Target, a thioesterase domain-containing protein from Corynebacterium: MKFDHLIQKAADAPLTTDELEEFNALNTGFDAALSIRYTHISASGTRAQIHVTDTHLQPMGLVHGGVFTAIAESVGSVAGCCAAGGPVVGVNNNTDFIRSVGAGVIEAEATPIHLGRSTQVWEVHLNHRGNIVARTTLRTLVLDRELGDSG

Starting nanobody (VHH), numbered sequentially rather than by an antibody scheme: QVQLVESGGALVQPGGSLRLSCAASGFTFSDYAMRWYRQAPGKEREWVATISRSGSNTAYEDSVKGRFTISRDDARNTVYLQMNSLKPEDTAVYYCAKHNIDYETNTVYSSWGQGTQVTVSS

Backbone model:
Amino acid sequence: MKFDHLIQKAADAPLTTDELEEFNALNTGFDAALSIRYTHISASGTRAQIHVTDTHLQPMGLVHGGVFTAIAESVGSVAGCCAAGGPVVGVNNNTDFIRSVGAGVIEAEATPIHLGRSTQVWEVHLNHRGNIVARTTLRTLVLDRELGDSG
Amino acid sequence: QVQLVESGGALVQPGGSLRLSCAASGFTFSDYAMRWYRQAPGKEREWVATISRSGSNTAYEDSVKGRFTISRDDARNTVYLQMNSLKPEDTAVYYCAKHNIDYETNTVYSSWGQGTQVTVSS
Repeated sequence: MKFDHLIQKAADAPLTTDELEEFNALNTGFDAALSIRYTHISASGTRAQIHVTDTHLQPMGLVHGGVFTAIAESVGSVAGCCAAGGPVVGVNNNTDFIRSVGAGVIEAEATPIHLGRSTQVWEVHLNHRGNIVARTTLRTLVLDRELGDSG
Repeated sequence: QVQLVESGGALVQPGGSLRLSCAASGFTFSDYAMRWYRQAPGKEREWVATISRSGSNTAYEDSVKGRFTISRDDARNTVYLQMNSLKPEDTAVYYCAKHNIDYETNTVYSSWGQGTQVTVSS
């Protein structure tokens, strides 16, 4: 992973402001296309934001459900890497869409439900103006698992 | 009781090489990622390298990439740091560390060894 040194630092303590700036500057691909910006990265959880623009909207003028799913996947997976001290992959993303959003800032926070040797389960709450708008359960697989955890 | 014992630290000239070892006991070694840190005089302890439980994934601090190699031997419960092209800036006490997850609290923390002194000086 191109973020390896930052992930390893986050496994010990939350990233500092400068390290967080470095992490966000390295952001590419789909996270960059969605303008996801991390505001906290640690082994105990992550937080990120999306400032809504027209590119996030579905044809009726509301934030596309896939945006919630995408930011939840990202914040949960980064937290998973930090907790594992190495790479993880997403296995299942189950997102409940609770309230619509048309503008403003979406805030996502991942917290651990279960941190196993091979399997992790993260809860991601997505908030807008102090209200929950989506909620995700993300299951990840630690790529460096033991055989005894293969369940 | 968890024990991590580093060895192999020495005085060496710039450009030289050393291999550090860390013997582990008191836990199932193959279940844990292992790390090396270092602390230079008057500085905070800094992360150097990480190796995953299986040994399949490694990561390095930028200033040591290409010069240092972390490895593990699960049969001997030992993690190694091969240090090549040593510079005076590498002078520090080197510590190995055990990456832990507390499954009841979902928290991550490190257990530390006592350290071994590496001095790079002409």

All structures and binding outcomes here are computed predictions, with no measured affinities behind them.

## Design 1: p.Asn106Thr

Asn106, in the binder's CDR3, rests against target Pro112 and Leu115 and hydrogen-bonds to the backbone of Ile113 and Leu115. Applied to this binder, p.Asn106Thr yields a far looser predicted complex. The variant cannot be placed reliably on the target. Threonine probably lacks the reach and the amide needed to make both backbone bonds. The starting nanobody remains the parent sequence.

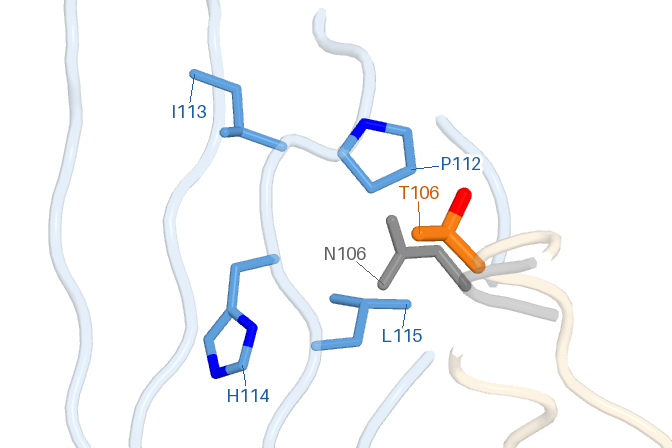
Binder mutation p.Asn106Thr, with the old side chain in gray, the new one in orange and target Pro112, Ile113, His114 and Leu115 in blue. Dashes in these pictures mark polar contacts in a single prediction; only those that persist from model to model count as bonds in the text.

## Design 2: p.Asn57Thr

In CDR2, binder Asn57 only grazes target Pro87 and Asp144. The p.Asn57Thr variant is predicted to bind about as well as the parent sequence. Threonine hydrogen-bonds to the backbone of target Asp144 and leans on Glu146, but these contacts may only repay the cost of displacing water. The mutation is not kept.

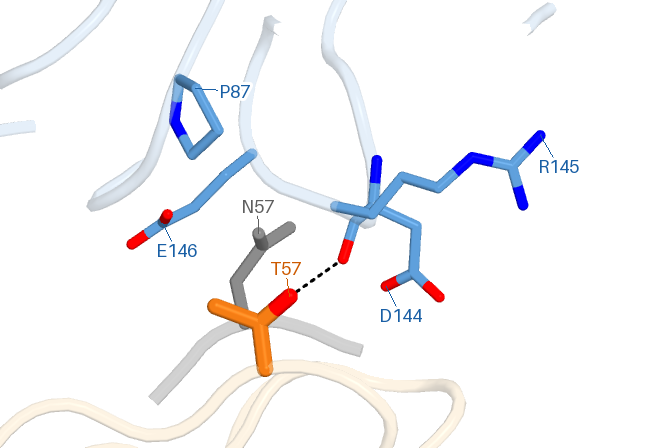
p.Asn57Thr beside target Pro87, Asp144, Arg145 and Glu146.

## Design 3: p.Asn57Leu

The same lightly engaged binder Asn57 now becomes leucine, similar in size but nonpolar. For predicted binding, p.Asn57Leu is beneficial. Leu57 lies along target Leu143, Asp144, Arg145 and Glu146, and binder Arg53 gains a hydrogen bond to target Ser118. Even charged residues offer carbon surface, which leucine likely covers better than asparagine or threonine can. This becomes the parent sequence.

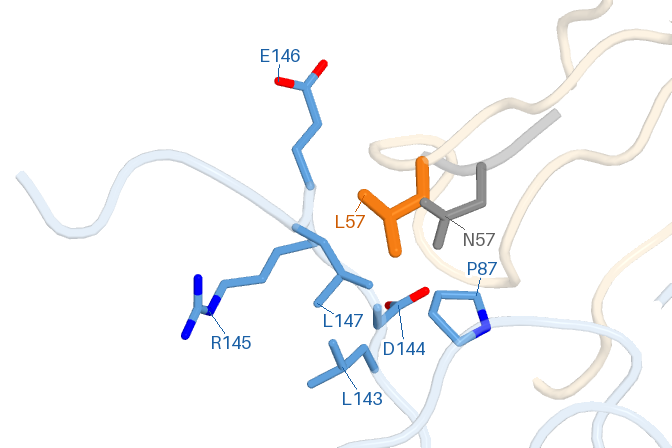
p.Asn57Leu with target Pro87 and the stretch from Leu143 to Leu147.

## Design 4: p.Asn106Gln

Glutamine keeps the amide of binder Asn106, which bonds to the backbone of target Ile113 and Leu115, but adds a methylene. Applied to the parent sequence, p.Asn106Gln yields a looser binder in the prediction. Gln106 touches target Pro112 and His114 and retains only the Leu115 bond. Binder Ser52 also loses its bond to target Asp144, and binder His99 its contact with target Ala84. The extra length seems to put the amide out of register, and Asn106 stays.

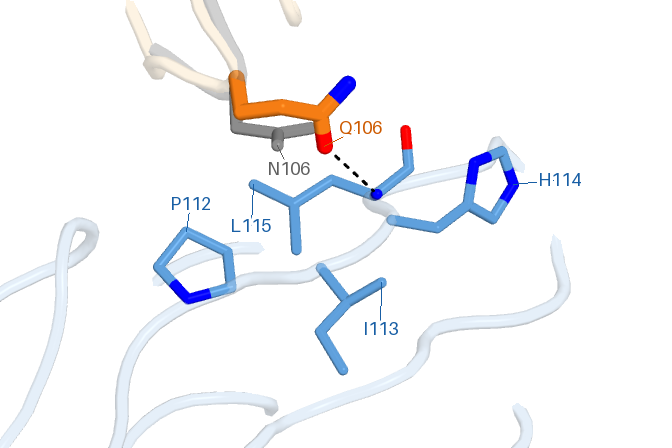
p.Asn106Gln along target Pro112 to Leu115.

## Design 5: p.Asn106Met

Here a flexible, nonpolar side chain replaces binder Asn106 and its two bonds to the target strand. The p.Asn106Met variant is expected to bind far worse and is dropped. No dependable binding geometry emerges. Methionine cannot reproduce the amide's hydrogen bonding, and hydrophobic bulk is apparently no substitute.

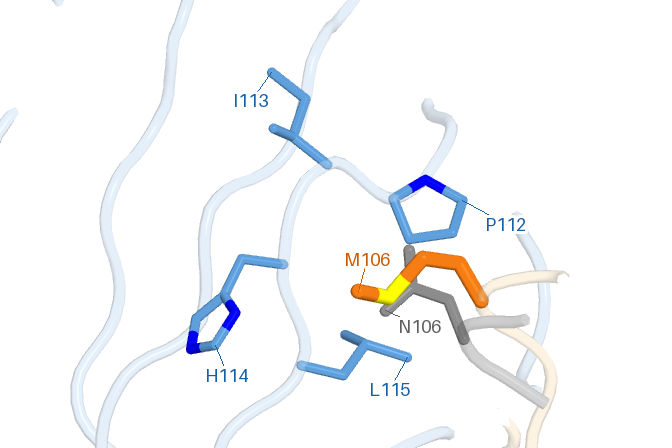
p.Asn106Met beside target Pro112, Ile113, His114 and Leu115.

## Design 6: p.Tyr103Thr

Binder Tyr103, in CDR3, lies against target Leu115 and Gly116. For modelled binding, p.Tyr103Thr makes little difference. Threonine only brushes Leu115. Elsewhere, binder Thr50, Ala59 and Asn106 gain contact with target Gln8, Phe3 and His114 respectively, while binder Trp47 and Leu57 lose target Asp4 and Leu143. Either the ring contributes little or these shifts compensate. The parent sequence keeps Tyr103.

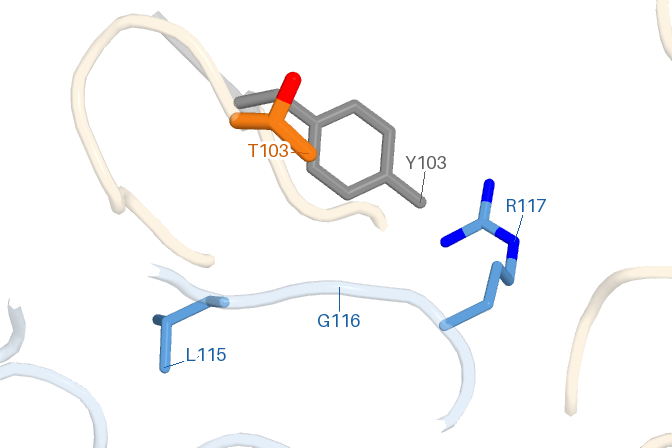
p.Tyr103Thr near target Leu115, Gly116 and Arg117.

## Design 7: p.Leu57Gly

This mutation removes the CDR2 side chain that covers target Leu143 through Glu146. Introducing p.Leu57Gly yields a weaker predicted binder. Glycine makes only glancing contact with target Arg145, and binder Ser54 loses a hydrogen bond to the backbone of target Asp144. Lost packing and a more flexible loop could both contribute. Leu57 is retained.

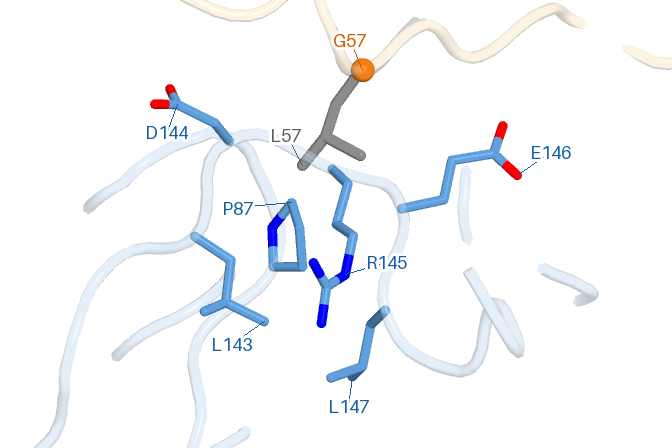
p.Leu57Gly with target Pro87 and Leu143 to Leu147.

## Design 8: p.His99Phe

His99, in the binder's CDR3, hydrogen-bonds to the backbone of target Ala83 and touches Ala84 at the end of a helix. The p.His99Phe variant binds far worse by prediction, with no trustworthy placement on the target. Carbonyls at a helix end often need a hydrogen-bond donor, so the likely problem is that phenylalanine supplies a larger ring without one. His99 stays.

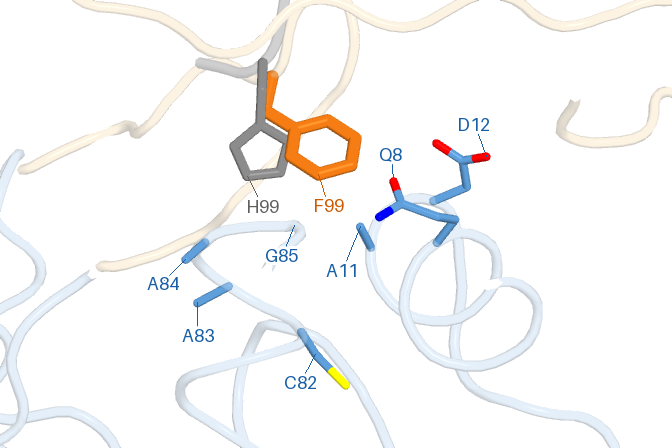
p.His99Phe among target Gln8, Ala11, Asp12 and Cys82 to Gly85.

## Design 9: p.Arg35Tyr

In the parent sequence, CDR1 residue Arg35 hydrogen-bonds to target Gln8. For computed binding, p.Arg35Tyr is very harmful. The complex is too uncertain to assign new contacts. A rigid ring presumably cannot put a donor where the long, flexible arginine does, and it also removes a positive charge. The mutation is rejected.

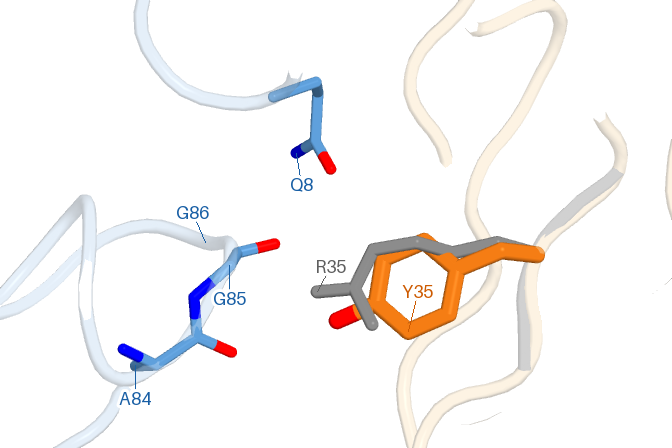
p.Arg35Tyr laid onto the parent sequence's pose, with target Gln8, Ala84, Gly85 and Gly86.

## Design 10: p.Ile101Leu

Binder Ile101, in CDR3, sits just within reach of target Ala83, Leu115 and Gly116. Applied here, p.Ile101Leu yields a looser modelled binder. Leucine does settle against Leu115 and Gly116, and binder Tyr103 picks up target His114. However, binder Asn106 loses its packing and backbone bond with target Leu115, and binder His99 loses target Ala84. Closer local contact appears to disturb more valuable neighbours, so Ile101 remains.

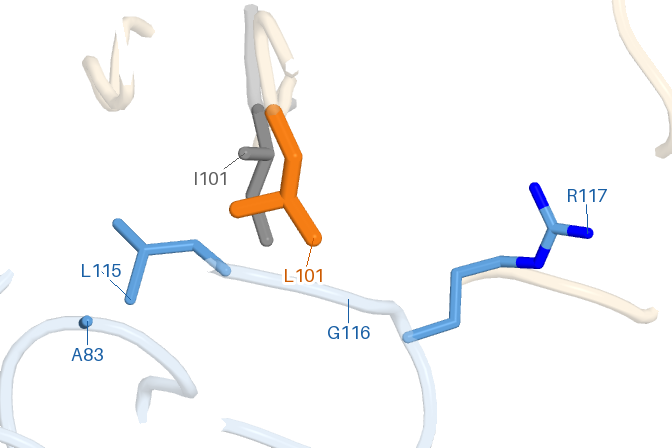
p.Ile101Leu beside target Ala83, Leu115, Gly116 and Arg117.

## Design 11: p.Arg53Asp

Binder Arg53, in CDR2, lies against target Arg117 despite their like charges. It also hydrogen-bonds to target Ser118 and, through its own backbone, to Asp144. The p.Arg53Asp variant is predicted to bind far worse and is discarded. It has no convincing bound arrangement. Although aspartate would complement the charge of Arg117, it is probably too short to keep the side-chain contacts and may repel Asp144.

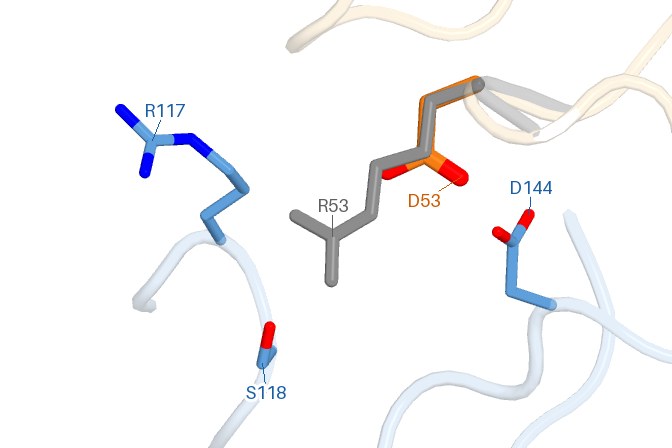
p.Arg53Asp superimposed on the parent sequence's pose, with target Arg117, Ser118 and Asp144.

## Design 12: p.Arg53His

Histidine puts a mostly neutral ring where binder Arg53 meets target Arg117, Ser118 and Asp144. For expected binding, p.Arg53His is strongly detrimental. Again the nanobody cannot be positioned with confidence. Since neither reversing nor removing the charge helps, arginine's reach and hydrogen bonding seem to outweigh any repulsion. Arg53 is kept.

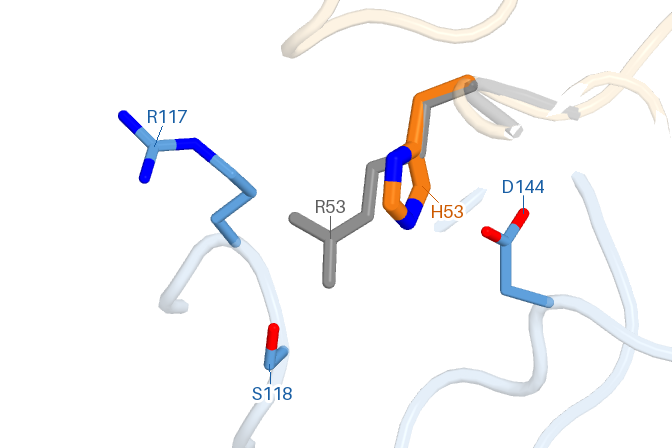
p.Arg53His laid onto the parent sequence's pose, near target Arg117, Ser118 and Asp144.

## Design 13: p.Ala33Ile

Ala33, in the binder's CDR1, has no consistent contact with the target. Applied to the parent sequence, p.Ala33Ile yields a tighter predicted binder. Isoleucine reaches target Gly85, in the loop just past a helix. Glycine leaves its backbone accessible, and the larger nonpolar side chain plausibly fills the space above it. The parent sequence now carries Ile33 and Leu57.

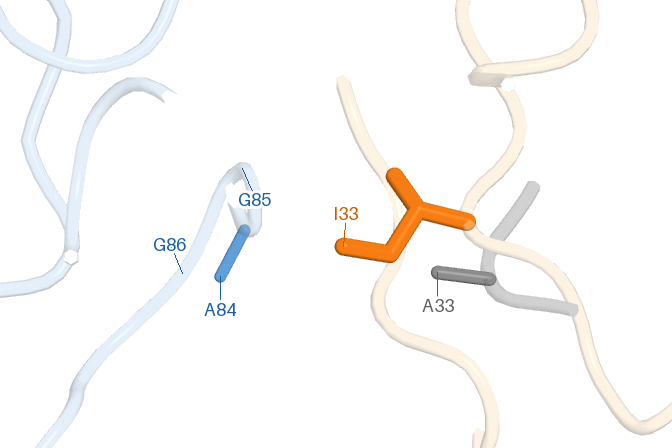
p.Ala33Ile next to target Ala84, Gly85 and Gly86.

## Design 14: p.Asn106Gly

Binder Asn106 now contacts target Pro112, His114 and Leu115, with both bonds to the Ile113 and Leu115 backbone in place. The p.Asn106Gly variant is computed to bind far worse. Only a faint contact with Leu115 survives, which supports the view that the asparagine side chain anchors CDR3 to this strand. The parent sequence is unchanged.

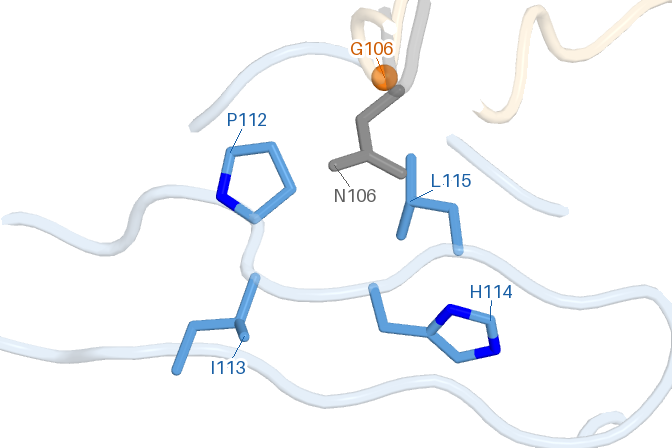
p.Asn106Gly alongside target Pro112 to Leu115.

## Design 15: p.Leu57Asp

In the current parent sequence, Leu57 rests on target Pro87 and Arg145. For predicted binding, p.Leu57Asp is harmful. Aspartate finds no lasting contact, even with the positive Arg145, and binder Arg53 no longer lies against target Arg117. A carboxylate probably prefers water to this surface, especially with target Asp144 and Glu146 nearby. Leucine stays.

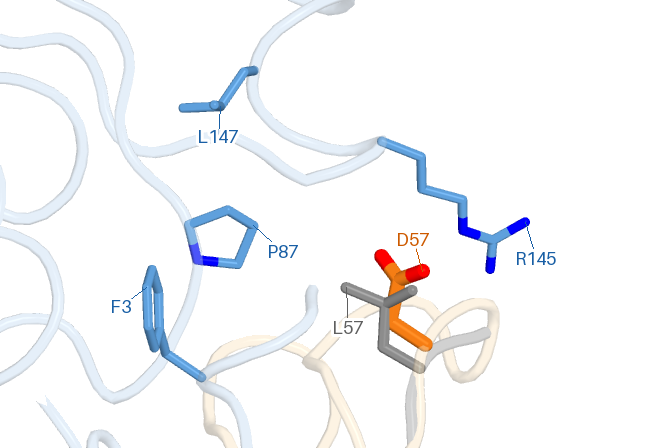
p.Leu57Asp with target Phe3, Pro87, Arg145 and Leu147.

## Design 16: p.Ile33Thr

Binder Ile33, which covers target Gly85, becomes a smaller, more polar residue that is still beta-branched. Introducing p.Ile33Thr yields a binder modelled as roughly equivalent to the parent sequence. Threonine merely skims target Ala84 and Gly85, so the contacts do not explain the tie. The shared branching may matter. Ile33 is carried forward.

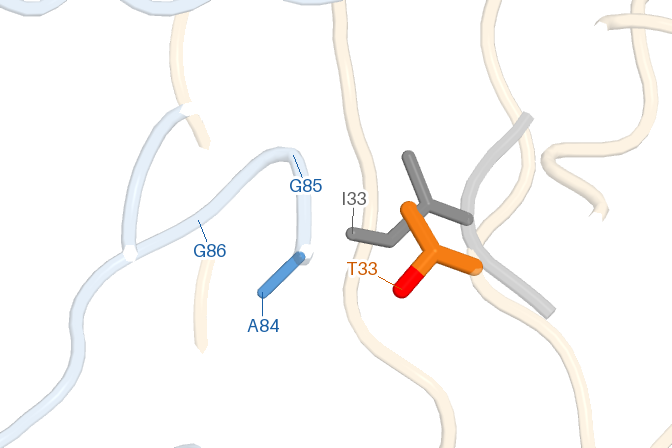
p.Ile33Thr near target Ala84, Gly85 and Gly86.

## Design 17: p.Ala59Tyr

Binder Ala59, in CDR2, scarcely reaches target Asp4. The p.Ala59Tyr variant is predicted to bind better. Tyrosine lies against Asp4 and Gln8 on the target's N-terminal helix. Binder Ser56 gains a bond to the backbone of target Asp144, while binder Asp31 and Arg53 lose packing against target Arg117. The broad ring likely covers helix surface that alanine leaves open. Tyr59 joins the parent sequence.

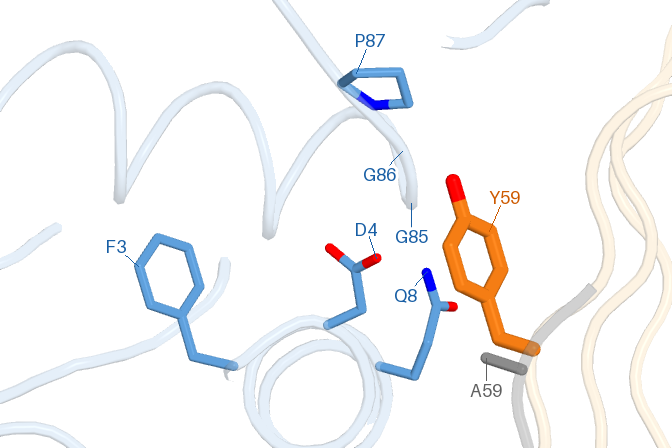
p.Ala59Tyr among target Phe3, Asp4, Gln8 and Gly85 to Pro87.

## Design 18: p.Arg35Asn

Binder Arg35, still bonded to target Gln8, is exchanged for a short, neutral amide. For computed binding, p.Arg35Asn is severely harmful, and no reliable complex results. Asparagine and tyrosine can both donate hydrogen bonds, which suggests that this site needs arginine's length, its charge or both. Arg35 remains.

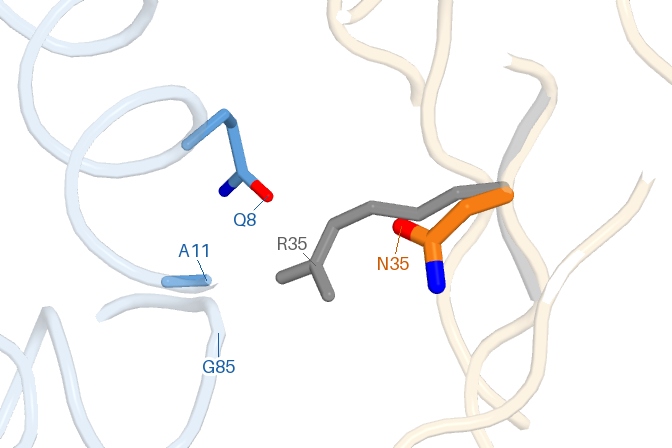
p.Arg35Asn overlaid on the parent sequence's pose, with target Gln8, Ala11 and Gly85.

## What this target wants from a binder

The best design overall is p.Ala33Ile/p.Asn57Leu/p.Ala59Tyr, which has a confidently modelled interface and is predicted to bind far better than the starting nanobody.

Its sequence: QVQLVESGGALVQPGGSLRLSCAASGFTFSDYIMRWYRQAPGKEREWVATISRSGSLTYYEDSVKGRFTISRDDARNTVYLQMNSLKPEDTAVYYCAKHNIDYETNTVYSSWGQGTQVTVSS

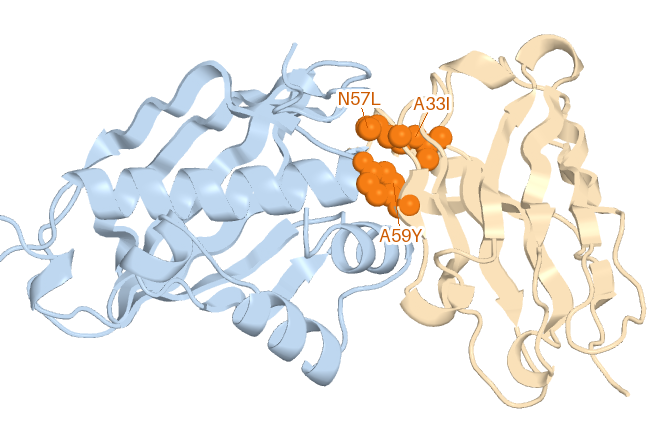
The whole final complex, with the target in pale blue, the binder in pale orange and the mutated side chains Ile33, Leu57 and Tyr59 as orange spheres.

The predictions favor keeping four polar binder residues: Asn106 for the backbone of target Ile113 and Leu115, His99 for the backbone of target Ala83, Arg35 for target Gln8, and Arg53 for the target loops bearing Arg117 and Asp144. Binder Ser52, Ser54 and Ser56 also bond to Asp144, and binder Tyr37, Trp47 and Thr50 meet the target's N-terminal helix, although no mutation tests them.

Around those anchors, the predictions favor added packing from the binder: nonpolar leucine at 57, tyrosine at 59, and a beta-branched residue at 33, where isoleucine and threonine perform similarly. Position 103 tolerates threonine in place of its ring.

They disfavor glycine or aspartate at binder position 57, a ring without a donor at 99, and replacing Arg53 merely because a like charge is close. Even conservative mutations such as p.Asn106Gln and p.Ile101Leu weaken predicted binding, and both cost a hydrogen bond to the target strand.